Target, the chaperone modulator CbpM from Betaproteobacteria: METPNRLPQVSAVILEEQGNLTLADLGHACAVQAEFIVDLVQEGVLAPAGEAPHRWRFNGAHLVRATVAFRLQRDLGVNLPGAALALQLLDEIEALQARLRALGADPGPSTGTASTPEQNAVRPGGRA

Starting design, an 84-residue minibinder: SEEEKRKEILKLLESRMKASKSREKYFKQMEKNAEEAIKKGKYSDEESKELEELVNQYRSKLEQWAEFLKALYERVKKEAEESN

A model of the two together, with the target as the first chain:
Amino acid sequence: METPNRLPQVSAVILEEQGNLTLADLGHACAVQAEFIVDLVQEGVLAPAGEAPHRWRFNGAHLVRATVAFRLQRDLGVNLPGAALALQLLDEIEALQARLRALGADPGPSTGTASTPEQNAVRPGGRA
Amino acid sequence: SEEEKRKEILKLLESRMKASKSREKYFKQMEKNAEEAIKKGKYSDEESKELEELVNQYRSKLEQWAEFLKALYERVKKEAEESN
């Protein structure tokens, strides 16, 4: 199933540096209505630059986070406050795992399939 | 349909809950390894304190995650029963 991800793939390099996605761009990139993105900002899931929706600018980290929030809602039936809580919990779990690994207290490998999809779905790498 | 969506969600939640249980197994092993490493003097006093704190925080967050999944599962299951 081919997706129309020619959307901001070229722009993604630029967007990761400074946040060039508008509200409409982010909605298109995530395949969600703009209203969902507004809700994410109001819940604190996303914190874009700009004081009003028409001035908001989003980066690639926001794109990833919005995608995870949408999937939590669609795939797991989580309302938006619950998605915000889930994202916070998963962020904290991942951060704690990294700290434990750095101290040599490995909580188990991401051998990959048993617990990794949850972690990867939340945040593929960065802290935004 | 709504019923099909709920069944798929329950299936995904069961998978996530199973993964959470697997993570609990890994955590118990890690907790034991951490205790052994501290006893063997592999950590400075500061590192041992940090490690103990991290283990406690990790346990707390895993518990919160498990409770989140359980609460969500029970909510969806209740909604499915009310639809029938």
């Amino acid at each position: 199933m081919e997706t129309p991800n020619r959307l901001p793939q070229v722009s993604a390099v630029i967007l990761e540096e400074q946040g060039n996605l508008t509200l409409a761009d982010l909605g298109h990139a995530c395949a969600v209505q703009a209203e969902f993105i507004v809700d994410l900002v109001q819940e604190g899931v996303l914190a874009p630059a700009g004081e009003a929706p028409h001035r908001w600018r989003f980066n690639g980290a926001h794109l990833v986070r919005a995608t995870v929030a949408f999937r939590l809602q669609r795939d797991l039936g989580v309302n938006l406050p619950g998605a915000a809580l889930a994202l916070q919990l998963l962020d904290e779990i991942e951060a704690l795992q990294a700290r434990l690994r750095a101290l040599g207290a490995d909580p188990g490998p991401s051998t990959g399939t048993a617990s990794t999809p949850e972690q990867n779905a939340v945040r593929p790498g960065g802290r935004a | 349909s709504e019923e099909e969506k709920r069944k798929e969600i329950l299936k995904l939640l069961e998978s996530r809950m199973k993964a959470s249980k697997s993570r609990e197994k890994y955590f118990k092993q890690m907790e034991k390894n951490a205790e052994e490493a501290i006893k063997k003097g592999k950590y400075s006093d500061e590192e041992s304190k940090e490690l103990e704190e991290l283990v406690n925080q990790y346990r707390s967050k895993l518990e919160q995650w498990a409770e989140f999944l359980k609460a969500l599962y029970e909510r969806v299951k209740k909604e499915a029963e009310e639809s029938n």

The site is a largely hydrophobic helical surface running from target L76 through A86, L89, I93, L96 and L100 to L103, followed by a loop containing P107. Target E92, Q97 and R99 offer polar partners. The binder lays its second helix along this surface, flanked by its first helix and connecting loop. All structures and outcomes here are computed, with none measured in an assay.

## Round 1

Is Y26A+Y58W a gain, a loss or neutral for binding, compared with the starting design?

Prediction: A large loss. Binder Y26 originally rests on target P107 and G108, while Y58 lies among target I93, L96, Q97, L100 and P107. The variant cannot be placed reliably, so the responsible mutation is unclear.

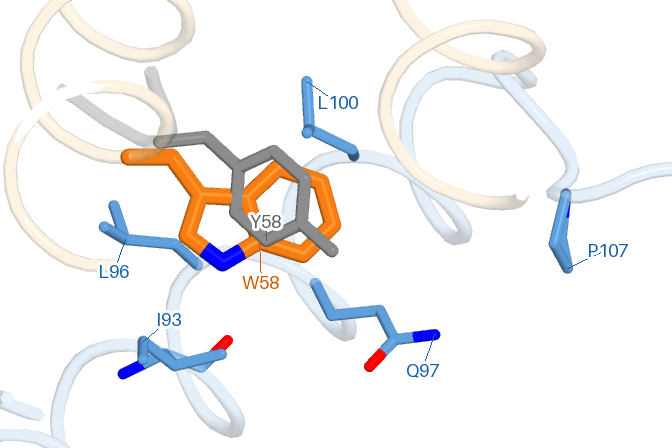
Y58W near target I93, L96, Q97 and L100, with the old side chain gray, the new one orange and target residues blue. These views use one predicted model apiece and draw its polar contacts as dashes; the text goes by what most predictions agree on, which may be fewer bonds.

## Round 2

How would L12G+W65Y change the interaction?

Prediction: It would strengthen it greatly, making this variant the current lead. Binder Y65 keeps tryptophan's contacts with target L89, L90 and I93 but releases A86, and G12 gives up a marginal touch on target L76. Binder R16 now reaches target L76, and F68 reaches L85. Smaller side chains may let the helices settle better, though neither mutation is isolated.

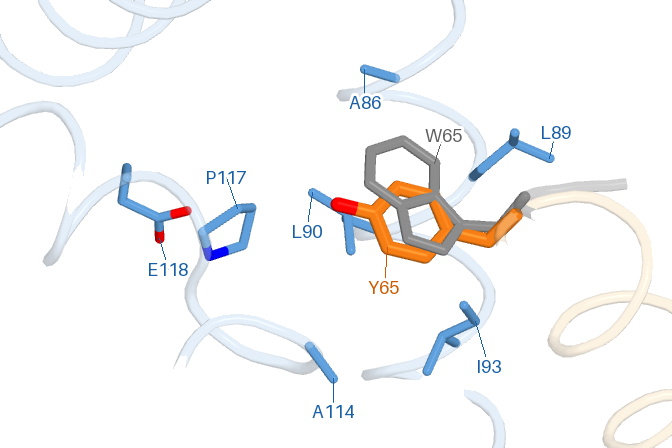
W65Y near target A86, L89, L90 and I93.

## Round 3

Does M30F+L72V leave binding intact?

Prediction: Yes, essentially untouched, so the lead stays. Binder F30 covers the same target residues as methionine: L100, A105, D106 and P107. Binder V72 keeps target V78 but loses L76. Binder F68 gains target G82, while Y58 loses its hydrogen bond to Q97, so small changes may cancel.

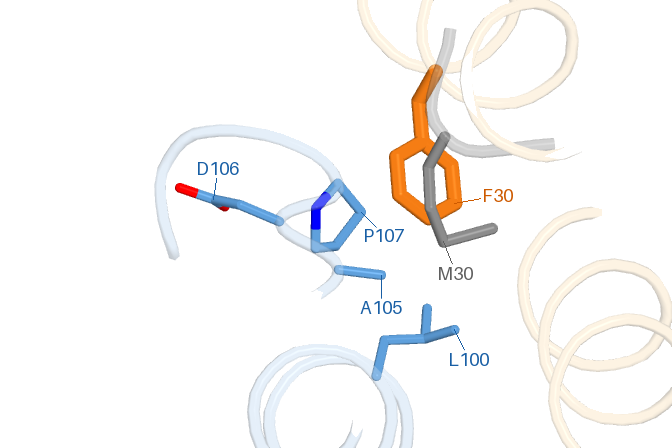
M30F near target L100, A105, D106 and P107.

## Round 4

Does I9E+Y58S compromise binding relative to the current lead?

Prediction: Yes, severely. Binder E9 loses target L76, and S58 only grazes the L96, Q97 and L100 surface that tyrosine covers. Both mutations put polar groups where hydrophobic packing was, a likely cost that binder Y26's new hydrogen bond to target R101 does not offset.

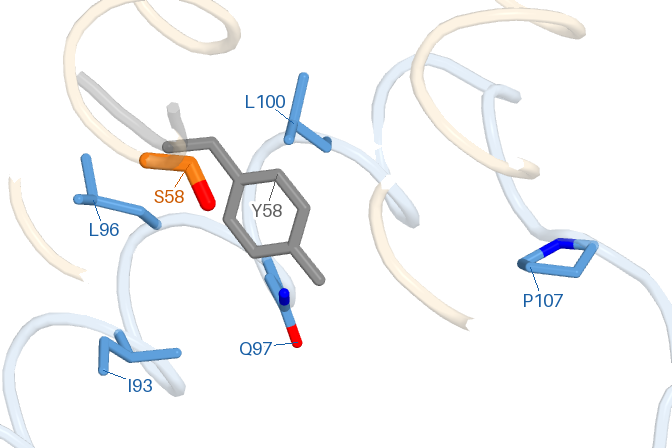
Y58S near target I93, L96, Q97 and L100.

## Round 5

Is A19W+Y65E a gain, a loss or neutral?

Prediction: A large loss. Binder W19 adds contacts with target T113 and P117, but E65 retains only I93, leaving L89 and L90. A carboxylate probably suits this hydrophobic patch poorly, although the added tryptophan may also contribute.

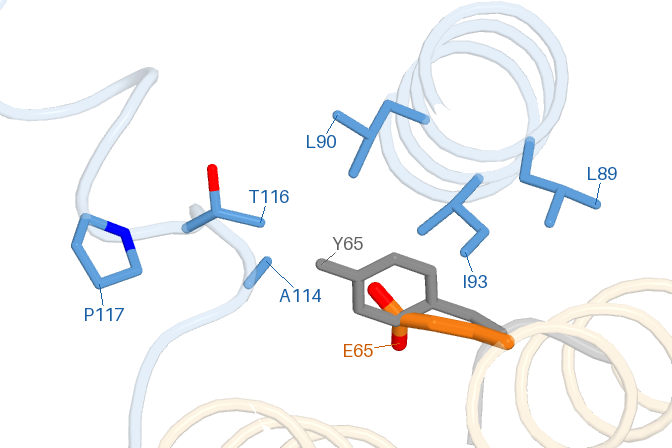
Y65E near target L89, L90 and I93.

## Round 6

How would L54Q+F68G change the interaction?

Prediction: It would weaken it greatly, with no dependable pose. In the lead, binder L54 sits against target R99 and L100, and F68 against L85 and A86. Glutamine adds polarity, while glycine removes the ring and tends to destabilize helices; either could be responsible.

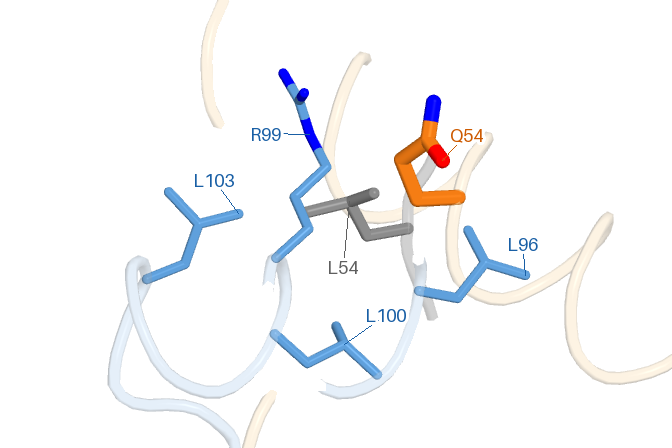
L54Q near target L96, R99, L100 and L103.

## Round 7

Does R23Y+L54M leave binding intact?

Prediction: No, it impairs binding badly. Binder R23 ordinarily touches target I93, and L54 meets R99 and L100. Methionine preserves hydrophobic character, but without a trustworthy pose the contacts cannot explain the loss.

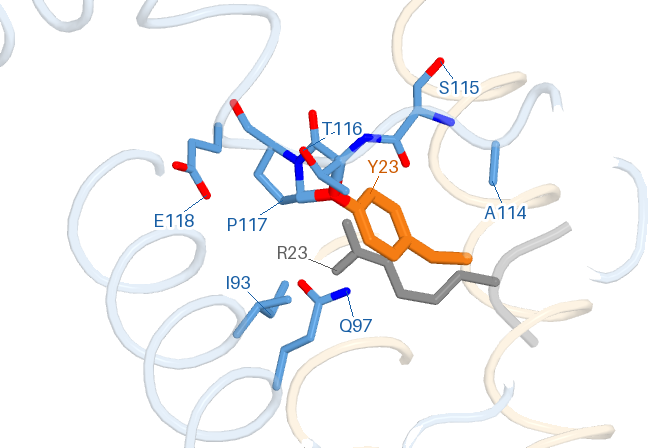
R23Y near target I93, Q97 and P117.

## Round 8

Does E50I+F68L compromise binding?

Prediction: Yes, heavily. Binder I50 loses glutamate's contact with target L103, and L68 keeps A86 but not L85. Binder I9 and R16 also leave target L76, suggesting a loosening at both ends of the interface.

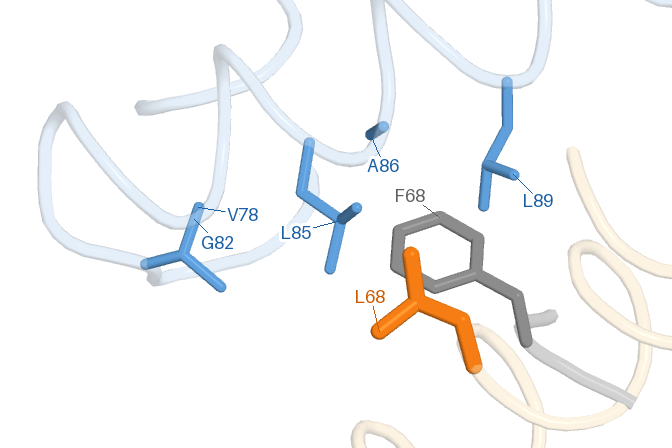
F68L near target L85, A86 and L89.

## Round 9

Is S20N+Y65L a gain, a loss or neutral?

Prediction: A loss. Binder position 20 has no lasting target contact either way. Binder L65, like glutamate earlier, keeps target I93 but loses L89 and L90. Hydrophobicity alone therefore seems insufficient here; an aromatic ring's reach probably matters.

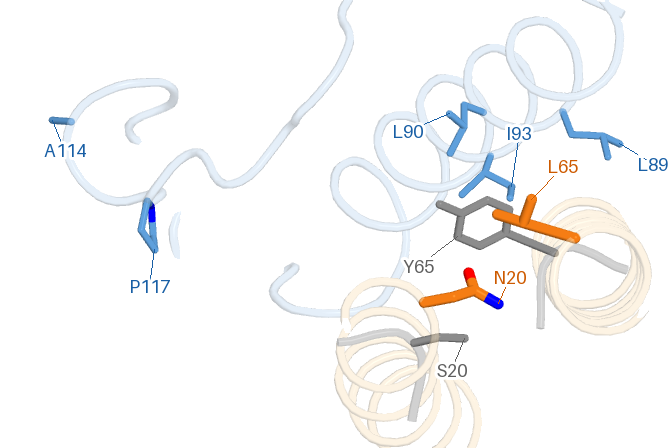
Y65L and S20N, with target L89, L90 and I93.

## Round 10

How would F68V+L72I change the interaction?

Prediction: It would weaken it. Binder I72 preserves contact with target L76 and V78, whereas V68 leaves target L85 and A86 and only brushes L89. The missing ring is the likelier cause.

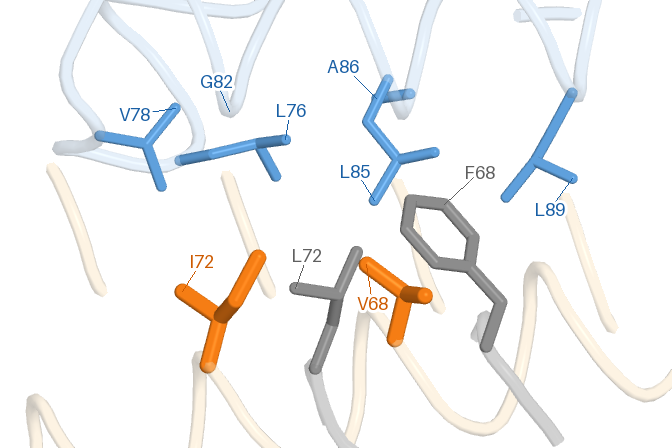
F68V and L72I near target L76, V78, L85 and A86.

## Round 11

Does L51I+Y58W leave binding intact?

Prediction: Yes, essentially unchanged, and the lead stays. Binder I51 keeps target L103 and adds A105. Binder W58 covers the same surface as tyrosine, exchanging the hydrogen bond to target Q97 for one to the I93 backbone. This tolerance points toward Y26A as the problem in round 1, though the background differs.

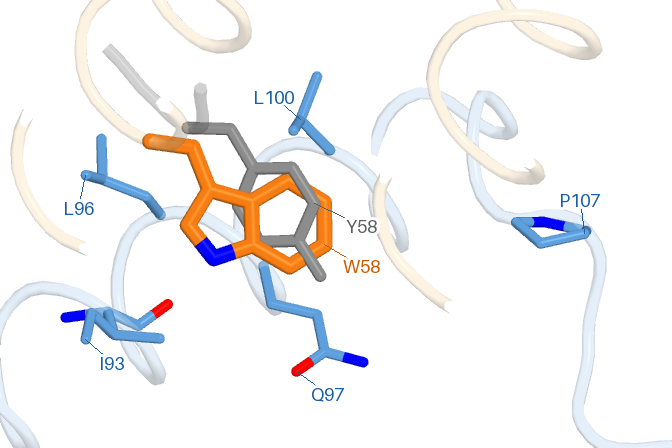
Y58W near target I93, L96, Q97 and L100.

## Round 12

Does R16I+L72V compromise binding?

Prediction: Yes, sharply. Binder I16 still touches target L76 but trades P117 for E118, and V72 retains target L76 and V78. These contacts explain little. Since L72V is tolerated in round 3, losing the long, charged arginine is the stronger suspect.

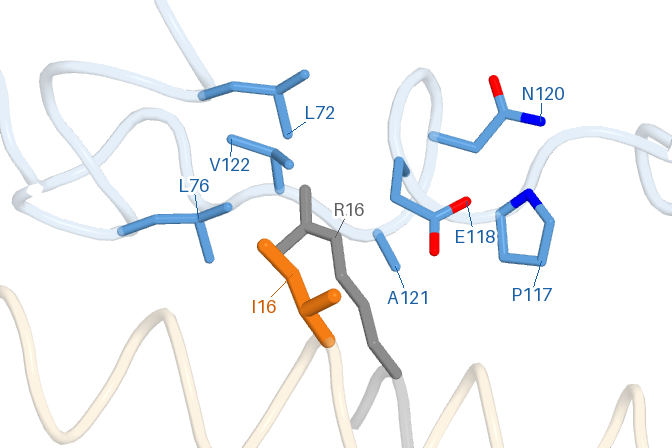
R16I near target L76, P117 and E118.

## Round 13

Is Y43W+E50R a gain, a loss or neutral?

Prediction: A large loss, with no reliable placement. In the lead, binder Y43 and E50 both touch target L103, and Y43 hydrogen bonds to its backbone. Tryptophan lacks that hydroxyl, and arginine brings a positive charge near target R99. Either could disrupt this end.

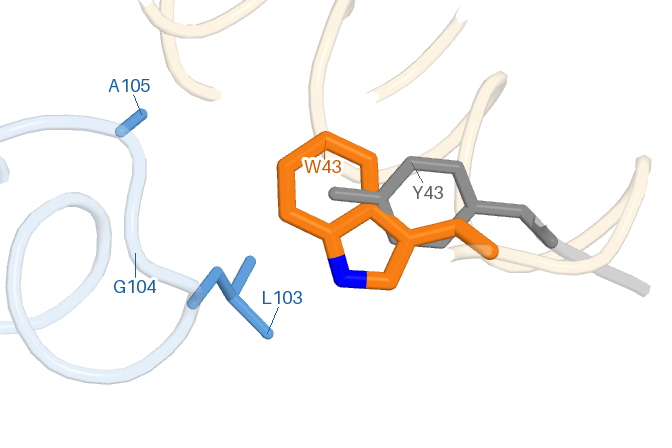
Y43W near target L103, G104 and A105.

## Round 14

How would I9L+Y58L change the interaction?

Prediction: It likely wouldn't change it, so the lead stays. Binder L9 keeps target L76 and G77. Binder L58 retains target I93, L96 and Q97, losing L100 and the hydrogen bond. Hydrophobic bulk appears more important at position 58 than that bond.

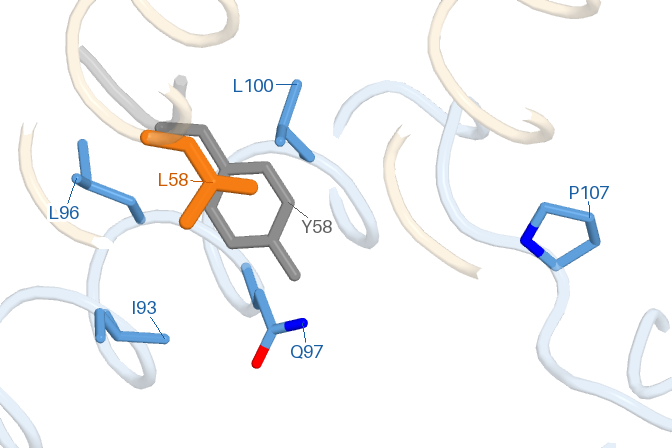
Y58L near target I93, L96, Q97 and L100.

## Round 15

Does M30F+Y43F leave binding intact?

Prediction: No, it impairs binding. Binder F30 again preserves methionine's contacts, but F43 loses the hydrogen bond to the target L103 backbone and most of its packing there. With M30F tolerated in round 3, the missing hydroxyl probably explains the loss.

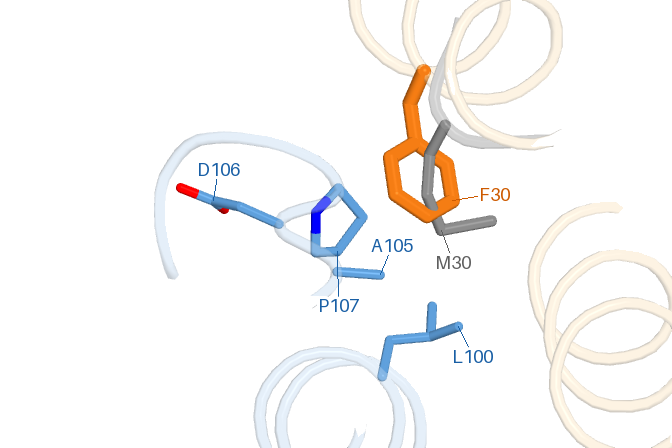
M30F near target L100, A105, D106 and P107.

## Round 16

Does R23N+Y58L compromise binding?

Prediction: No, it roughly matches the lead, which is retained. Binder N23 leaves target I93 and just grazes T111. Binder L58 covers target I93, L96, Q97 and L100, again suggesting that tyrosine's hydrogen bond is dispensable.

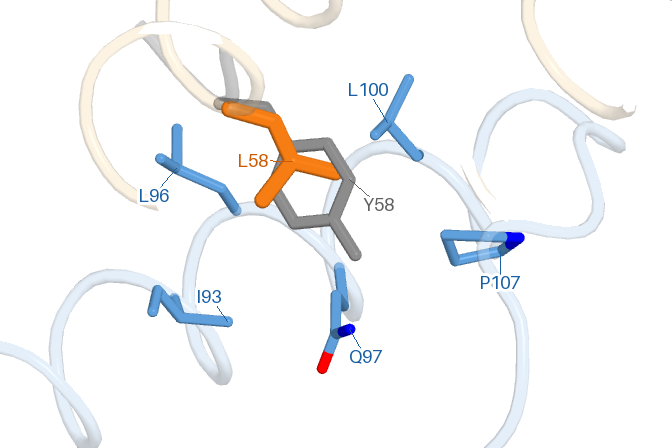
Y58L beside target I93, L96, Q97 and L100.

## Round 17

Is L13T+Y26W a gain, a loss or neutral?

Prediction: A gain, and both mutations carry forward. Binder T13 still touches target L76. Binder W26 keeps target P107 and exchanges G108 and P109 for Q97, which also gains a hydrogen bond from binder R23. The larger ring may help by bridging the target's helix and loop, though its effect is not isolated.

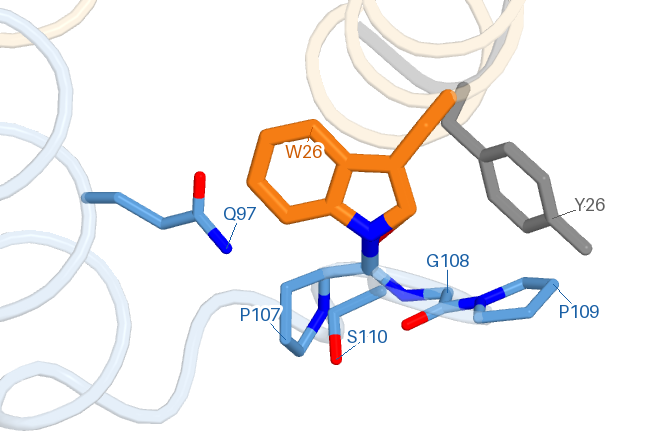
Y26W near target Q97, P107, G108 and P109.

## Round 18

How would G12N+S20N+S22G change the interaction?

Prediction: It would strengthen it, and all three mutations are kept. Where glycine scarcely reaches the target, binder N12 rests against target D75 and hydrogen bonds to its backbone. Binder N20 remains out of contact, and G22 skims target G112. Binder A19 gains target T116, while T13 loses L76 and R23 loses I93 and Q97. The new backbone bond is a plausible, unseparated source of the gain.

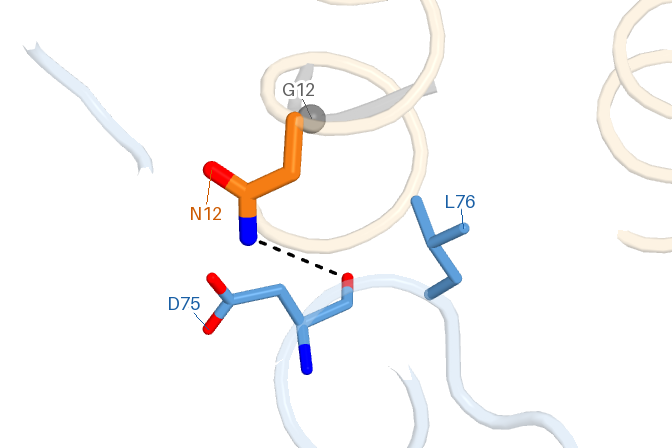
G12N near target D75 and L76.

## What the predictions favor

The best design overall: SEEEKRKEILKNTESRMKANKGREKWFKQMEKNAEEAIKKGKYSDEESKELEELVNQYRSKLEQYAEFLKALYERVKKEAEESN

It carries L12N+L13T+S20N+S22G+Y26W+W65Y relative to the start and is predicted to bind far better, with a confidently modelled interface.

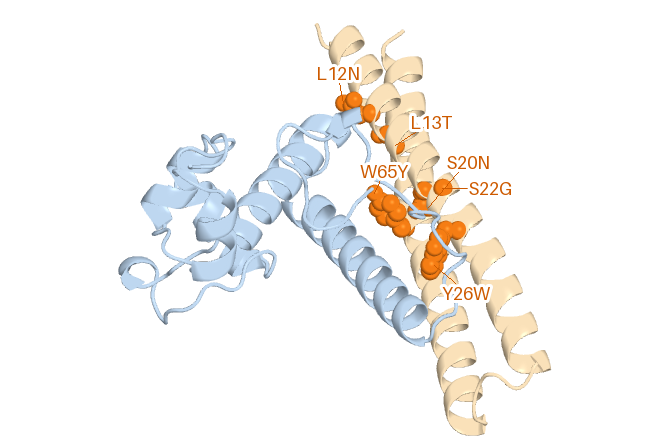
The final complex, with the target pale blue, the binder pale orange and side chains that differ from the start as orange spheres.

Because mutations come in groups, preferences at single positions remain inferences. Along the target's hydrophobic helix, the predictions favor aromatic rings at binder 65 and 68: tyrosine against target L89, L90 and I93, and phenylalanine against L85 and A86. Binder 58 needs hydrophobic bulk, with tyrosine, tryptophan and leucine all tolerated. Leucine remains the choice at binder 54, beside target L100.

At one end, binder Y43 supplies a hydroxyl to the target L103 backbone, E50 pairs with target R99, and W26 and M30 cover target L100 and P107. At the other, aliphatic residues at binder 9 and 72 meet target L76, while N12 and R16 engage target D75 through a backbone hydrogen bond and a salt bridge.

The predictions argue against shrinking the rings at binder 26, 65 or 68, putting polar or charged groups in place of the hydrophobic contacts at 9, 54 or 58, and replacing Y43, E50 or R16.